Mutating a minibinder against a bacterial Spx/MgsR family regulator

The target was a bacterial Spx/MgsR family RNA polymerase-binding regulatory protein.

Target sequence: MALTVYGIPTCGTCKKACQWLDSHGIAYSFVNTKLNPPNRETIADWVNTLGAKPMRNTSGQSYRALGDEKKTWTDDQWIDAFAADAMLLKRPLWVKDSQAVLVGFRASDDELKVALG

Starting binder sequence: SEEEERQFFERVKNKVHEANEFADDVIIKAKKKGGKESEKIIKKLYEEFKVLDKFQEGLDQYNADDKQLSKMERYLDRLERKYRKYL

A model of the two together, with the target as the first chain:
């Protein structure tokens, strides 16, 4: 099993997610999306699995700077936006065996174990 | 417990995301309507964004106790109630 966590190392939620993985003895790789933004094909795979809506980071300047048309964007247009600015991606994003399985860190311990199992 | 603390913290963080999206939706609708009342609403919402940004900074650093999280939630609920009528 290959688990990758996508996020920003200074983000508190990302830090807590990594601490949780460490405390449960779960091996993972961490990808800093600010330094190593995922390409369009990778983002498209994630959006096709999860949908764009749960992946949107709607807090902060990146989202506000988008034009009013964002309200009518399709998932494909959101894939373009995510590829252009990884700060629009909600974090952490959890990828197991190359498949996106979760966004964020609100899931219960039991839900996390099921998703990662 | 750590899980209960995490769930509370992450619930408030999610509400900040929702509040940002809601406020942005109100601004978009106010821009389409136009006029002096809409200009006032837009200005007020930009002040609300300053508060939301402070909340996000604390939440990003996991730097908020339960009292602070509760105050944030109450503010976020009040913001939604105050501006819902403009959608």
């Amino acid at each position: 099993m290959a688990l990758t966590v996508y996020g920003i190392p200074t983000c508190g939620t990302c830090k807590k997610a990594c601490q949780w993985l460490d405390s449960h003895g779960i091996a993972y790789s961490f990808v800093n999306t600010k330094l190593n933004p995922p390409n369009r094909e990778t983002i498209a795979d994630w959006v096709n699995t999860l949908g764009a809506k749960p992946m949107r980071n709607t807090s902060g300047q990146s989202y506000r700077a988008l034009g009013d048309e964002k309200k009518t964007w399709t998932d494909d247009q959101w894939i373009d936006a995510f590829a252009a600015d990884a700060m629009l991606l909600k974090r952490p994003l959890w990828v197991k065996d190359s498949q996106a399985v979760l966004v964020g860190f609100r899931a219960s311990d039991d839900e996390l174990k099921v998703a990662l199992g | 417990s750590e899980e209960e603390e995490r769930q509370f913290f992450e619930r408030v963080k999610n509400k900040v995301h929702e509040a940002n999206e809601f406020a942005d939706d109100v601004i978009i609708k106010a821009k389409k309507k136009g006029g002096k009342e809409s200009e006032k609403i837009i200005k007020k919402l930009y002040e609300e964004f300053k508060v939301l940004d402070k909340f996000q900074e604390g939440l990003d650093q996991y730097n908020a106790d339960d009292k602070q999280l509760s105050k944030m939630e109450r503010y976020l609920d009040r913001l939604e109630r105050k501006y819902r009528k403009y959608l």

All structures and binding effects described here came from computation, not from experiment.

The first variant changed the binder's R to I at position 6 and I to V at position 28, both in helix 1. R6 had hydrogen-bonded to the backbone of target F105 and A107 and formed a salt bridge with D109, while I28 lay against target D68 and K71. Predicted affinity was essentially unchanged, and the starting design remained the parent. V28 kept the same neighbors, and I6 packed against target K16, F105 and A107, perhaps offsetting the lost polar bonds.

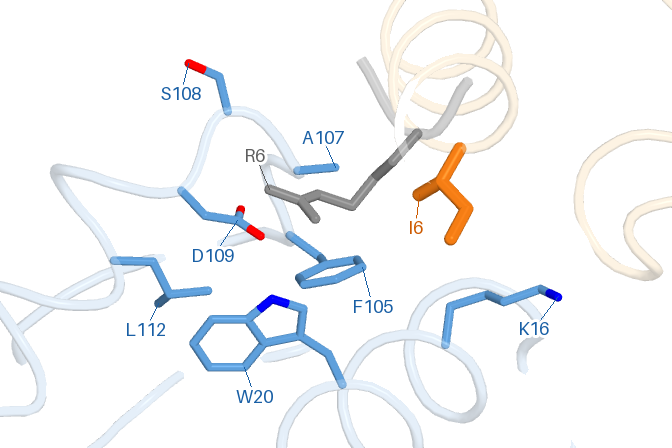
R to I at position 6 near target K16, F105, A107 and D109, with the old side chain gray, the new one orange and target residues blue. Here and below, any dashes link polar atoms that lie close in one sampled model; the description keeps to bonds found in a majority of the models.

Next came E to Q at position 10 and D to N at position 24. E10 had hydrogen-bonded to target T13 and touched F105 and R106; D24 had rested on target Y63 and paired with K70. This variant was expected to be a much weaker binder, and no reliable complex emerged. Removing negative charge opposite basic residues was a plausible cause, though the two mutations could not be separated.

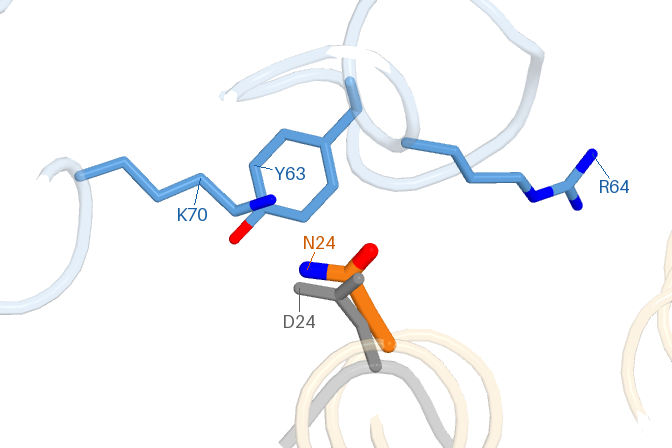
D to N at position 24, with target Y63, R64 and K70.

R to Q at position 6 was combined with R to Y at position 11, where the arginine had leaned on target R106. Predicted affinity decreased sharply. Q6 touched only target A107, Y11 found no stable partner, and binder E10 lost its hydrogen bond to T13. Glutamine may have supplied neither arginine's polar bonds nor isoleucine's packing, but Y11 could also have been responsible.

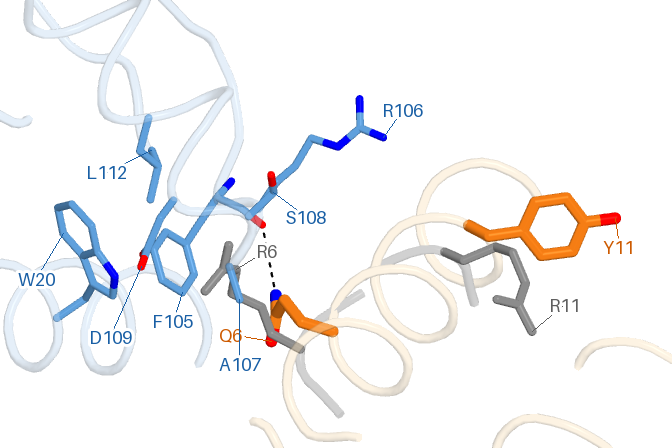
R to Q at position 6 and R to Y at position 11, with target F105, R106, A107 and D109.

A single mutation, I to Q at position 28, revisited the contact with target D68 and K71. It was expected to hurt. Q28 reached D68 but not K71, and binder E10 packed less closely against target T13. The lost contact with K71 may have contributed.

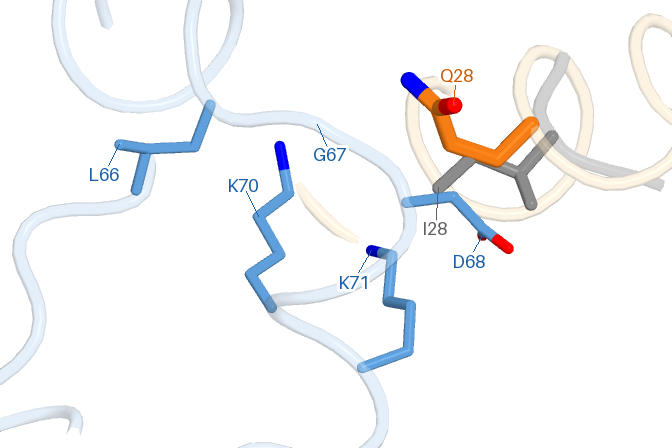
I to Q at position 28, beside target D68, K70 and K71.

Another variant paired R to M at position 6 with N to I at position 20. Midway along helix 1, N20 had touched target S59 and hydrogen-bonded to R64. Predicted affinity fell steeply, and the binder could not be placed with confidence. Both mutations removed hydrogen-bonding side chains, although the earlier tolerance of I6 pointed suspicion toward position 20.

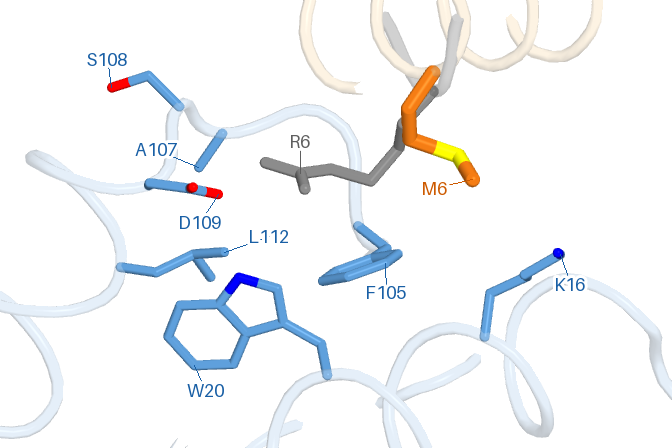
R to M at position 6, overlaid on the parent's pose near target F105, A107 and D109.

N to D at position 14 altered a helix 1 residue that had only grazed target K90 and R106. The variant was expected to be a stronger binder and became the parent. D14 formed salt bridges with both residues, and binder E3 gained a hydrogen bond to the backbone of target D109. Aspartate has nearly the shape of asparagine, so the benefit probably came from placing negative charge between basic side chains.

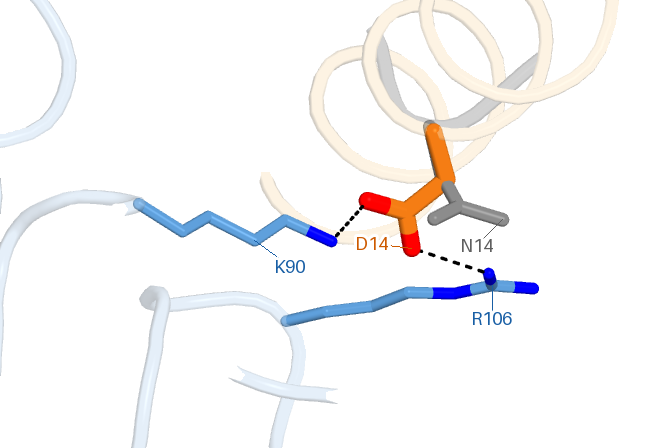
N to D at position 14, with target K90 and R106.

On this parent, E to Q at position 10 was tried with K to Q at position 13. Both original residues had hydrogen-bonded to target T13. Predicted affinity held about level, and neither mutation was kept. Q10 reproduced the glutamate's contacts, whereas Q13 only brushed T13. The charge at position 10 therefore seemed dispensable here, hinting that position 24 had caused the earlier loss, although the parent had since changed.

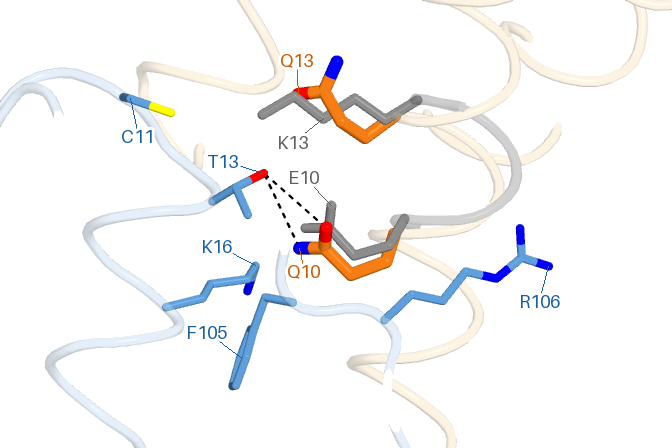
E to Q at position 10 and K to Q at position 13, with target T13, F105 and R106.

N to H at position 20 was then joined by Y to T at position 62. N20 had engaged target S59 and R64, and Y62, in the loop after helix 2, had covered target G12, T13 and K16. The pair was expected to hurt badly. No trustworthy pose was found, leaving it unclear whether the ring at 20, the smaller residue at 62 or both were responsible.

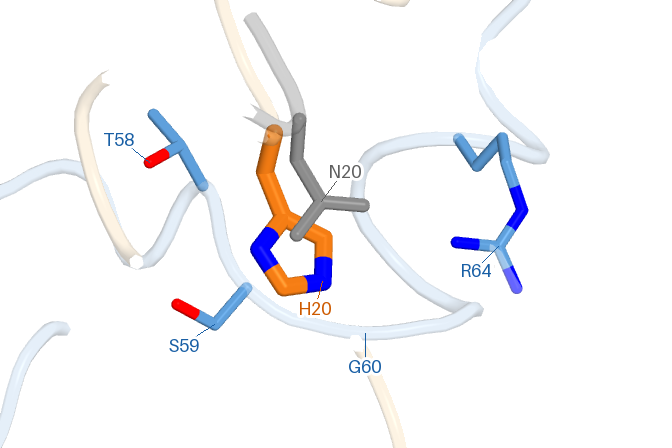
N to H at position 20, with target T58, S59, G60 and R64.

The next mutations were H to A at position 17 and Y to L at position 62. H17 had hydrogen-bonded to target N57 and S59, and Y62 still lay over G12, T13 and K16. Predicted affinity increased, and both were carried forward. A17 kept a backbone hydrogen bond to target T58 and packed against S59, while L62 settled on G12, K15 and K16. Binder F9 also reached target K16, and E21 reached Y63. Smaller side chains may have let the binder seat more snugly, but neither mutation could be credited alone.

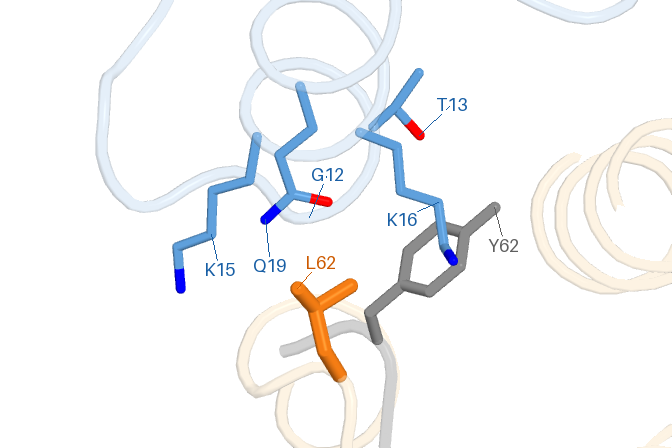
Y to L at position 62, with target G12, T13, K15 and K16.

N to I at position 20 was now tested by itself. In this parent, N20 hydrogen-bonded to target R64 and the backbone of T58. The variant was expected to be a far weaker binder. I20 still touched S59 and R64 but made neither hydrogen bond, and binder D24 slipped off target Y63. The site appeared to need polar bonds that a hydrocarbon side chain could not provide.

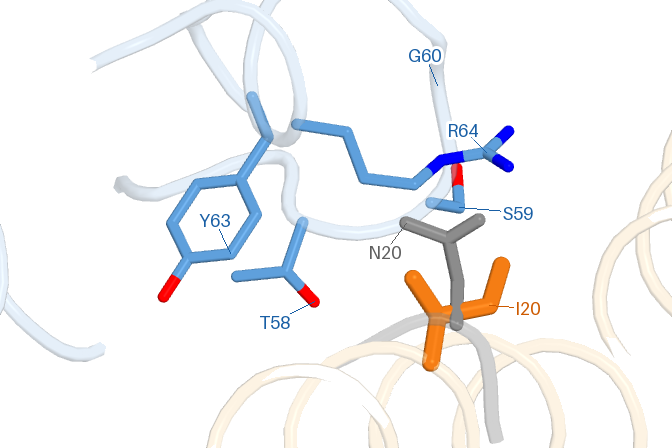
N to I at position 20, among target T58, S59, Y63 and R64.

R to K at position 11 changed the residue lying along target R106. It was expected to make little difference and was not retained. K11 packed in the same place, suggesting that a long, flexible side chain sufficed.

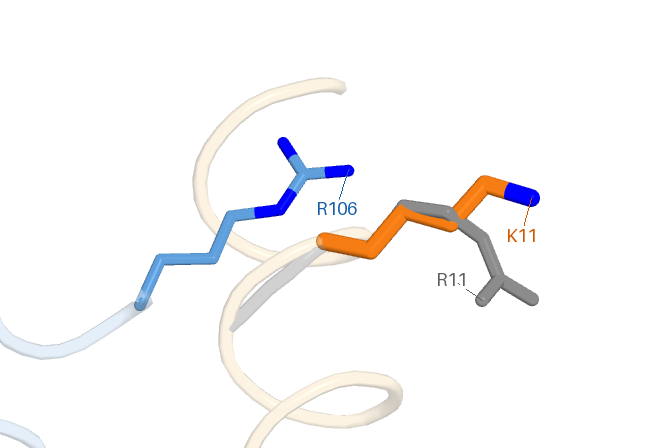
R to K at position 11, next to target R106.

I to E at position 28 put an acid where isoleucine had touched target D68 and K71. Predicted affinity stayed about the same, so the parent stood. E28 sat near the like-charged D68 and lost K71, whose salt bridge moved from binder E21 to D24. Since Q28 had also lost K71, that contact alone could not explain why the two fared differently.

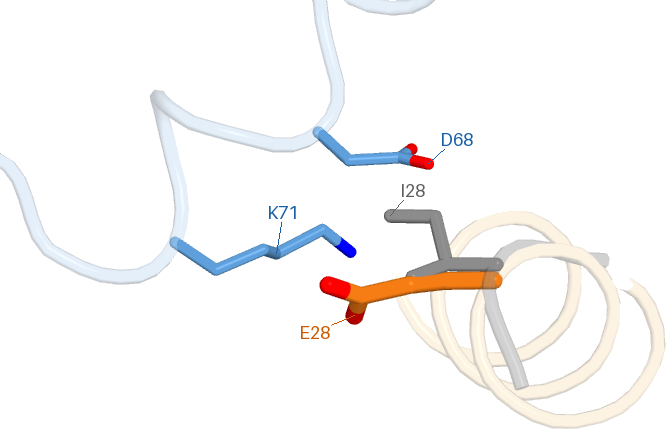
I to E at position 28, with target D68 and K71.

E to K at position 21 came with D to P at position 53, in helix 2. E21 had packed against target T58 and Y63 and paired with K71; D53 had paired with target R64. Predicted affinity dropped greatly, and no dependable binding mode remained. Lysine may have repelled K71, and proline, besides removing a salt bridge, may have distorted the helix.

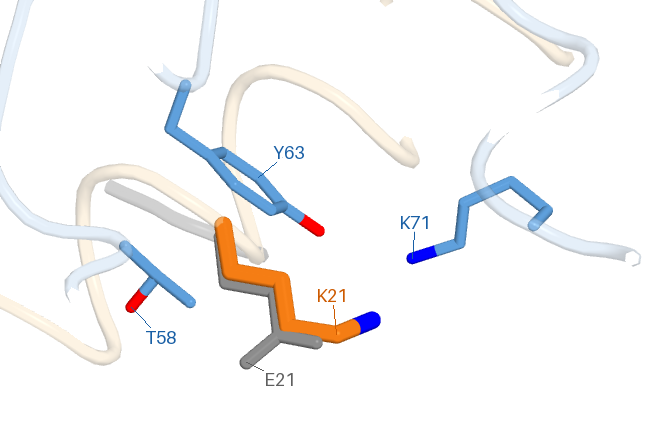
E to K at position 21, overlaid on the parent's pose with target T58, Y63 and K71.

I to K at position 28 was combined with F to Q at position 49. I28 had contacted target D68 and K71, and F49, in helix 2, had lain against target R64. This was expected to hurt considerably. K28 gained a salt bridge to D68, but Q49 scarcely reached R64, and distant packing by binder F9, E10 and K13 loosened. Losing the aromatic face against arginine may have mattered, though neither mutation was isolated.

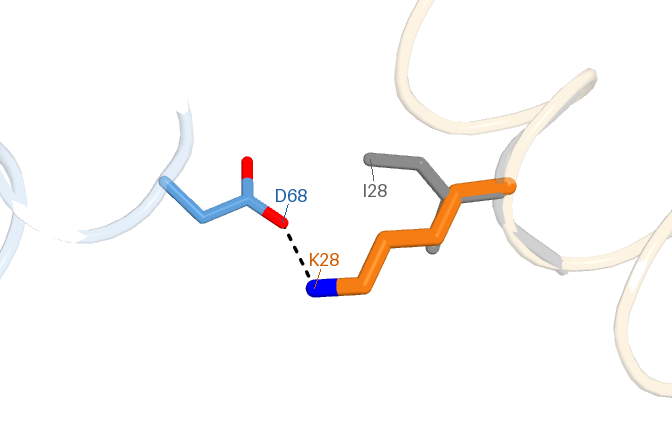
I to K at position 28 near target D68, with the parent overlaid on the variant's pose.

L to V at position 59 and L to A at position 62 shortened residues around the end of helix 2. L59 had just brushed target G12, while L62 covered G12, K15 and K16. Predicted affinity barely moved, and both leucines stayed. V59 had no lasting contact and A62 only faint ones, but binder N20 gained a hydrogen bond to the backbone of target G60. Bulk at position 62 seemed optional.

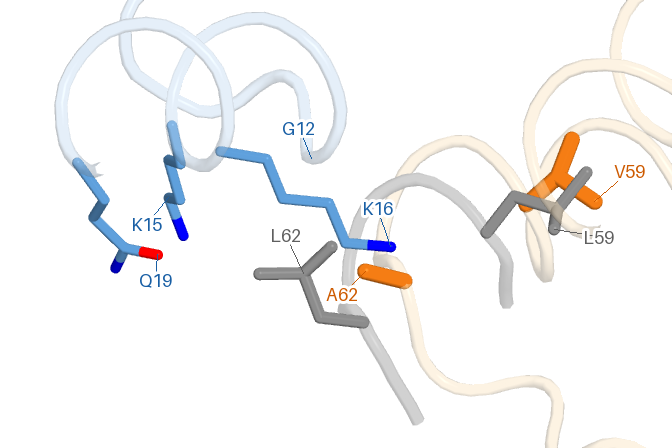
L to A at position 62 and L to V at position 59, with target G12, K15 and K16.

N to H at position 20 then returned alone, replacing the asparagine bonded to target T58 and R64. The variant was expected to be a weaker binder. H20 hydrogen-bonded to the backbone of target S59 but lost T58 and R64. The penalty was smaller than with isoleucine, suggesting that polarity helped but that asparagine's geometry suited the site better.

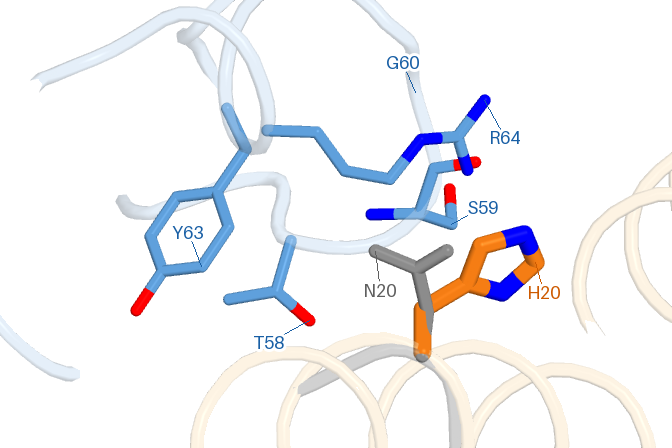
N to H at position 20, with target T58, S59, G60 and R64.

Q to L at position 7 was paired with Q to M at position 56. Q7 had been at the fringe of target R106, A107 and S108, and Q56 at the fringe of S59. Predicted affinity increased, and both mutations were kept. L7 packed against R106, M56 remained marginal, and binder N20 gained a hydrogen bond to the backbone of target G60. Leucine covering the arginine's aliphatic stem was a plausible explanation, but it was never tested alone.

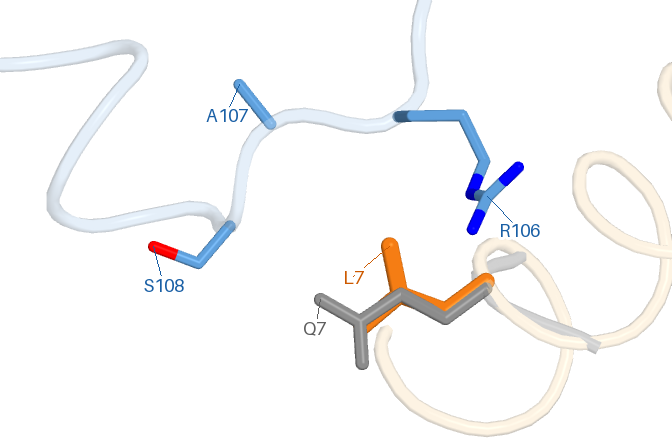
Q to L at position 7, with target R106, A107 and S108.

That variant was the best overall and was expected to be a much stronger binder than the starting design, with a confidently modelled interface. It carried L7, D14, A17, M56 and L62.

Final binder sequence: SEEEERLFFERVKDKVAEANEFADDVIIKAKKKGGKESEKIIKKLYEEFKVLDKFMEGLDQLNADDKQLSKMERYLDRLERKYRKYL

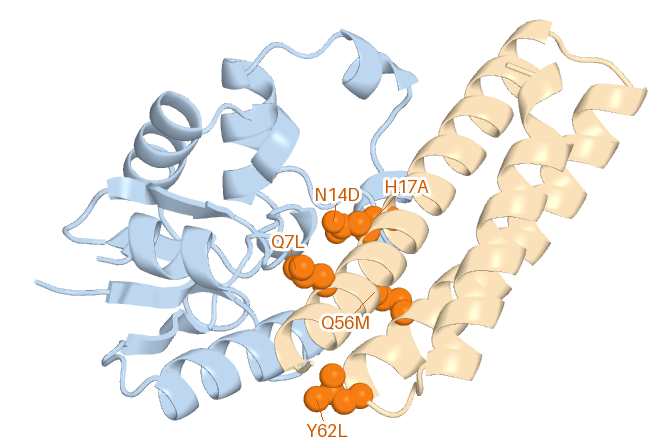
The final complex, with the target pale blue, the binder pale orange and side chains that differ from the start as orange spheres.

Overall, the predictions favored a binder whose first helix met this target with well-placed polar groups and negative charge. The clearest preferences were aspartate at binder position 14, between target K90 and R106, and asparagine at 20, bonding to R64 and the T58 to G60 backbone. Acids at 21, 24 and 53, facing target K71, K70 and R64, and phenylalanine at 49 looked worth preserving, though that evidence came from paired mutations. Position 10 accepted glutamate or glutamine for its bond to target T13. Alanine at 17 with leucine at 62 was favored, as was leucine at 7 with methionine at 56. Arginine or isoleucine served at 6, arginine or lysine at 11, and isoleucine, valine or glutamate at 28. The predictions argued against isoleucine or histidine at 20 and glutamine at 28, and, less directly, against removing or reversing the acids opposite the target's basic residues or putting proline into helix 2.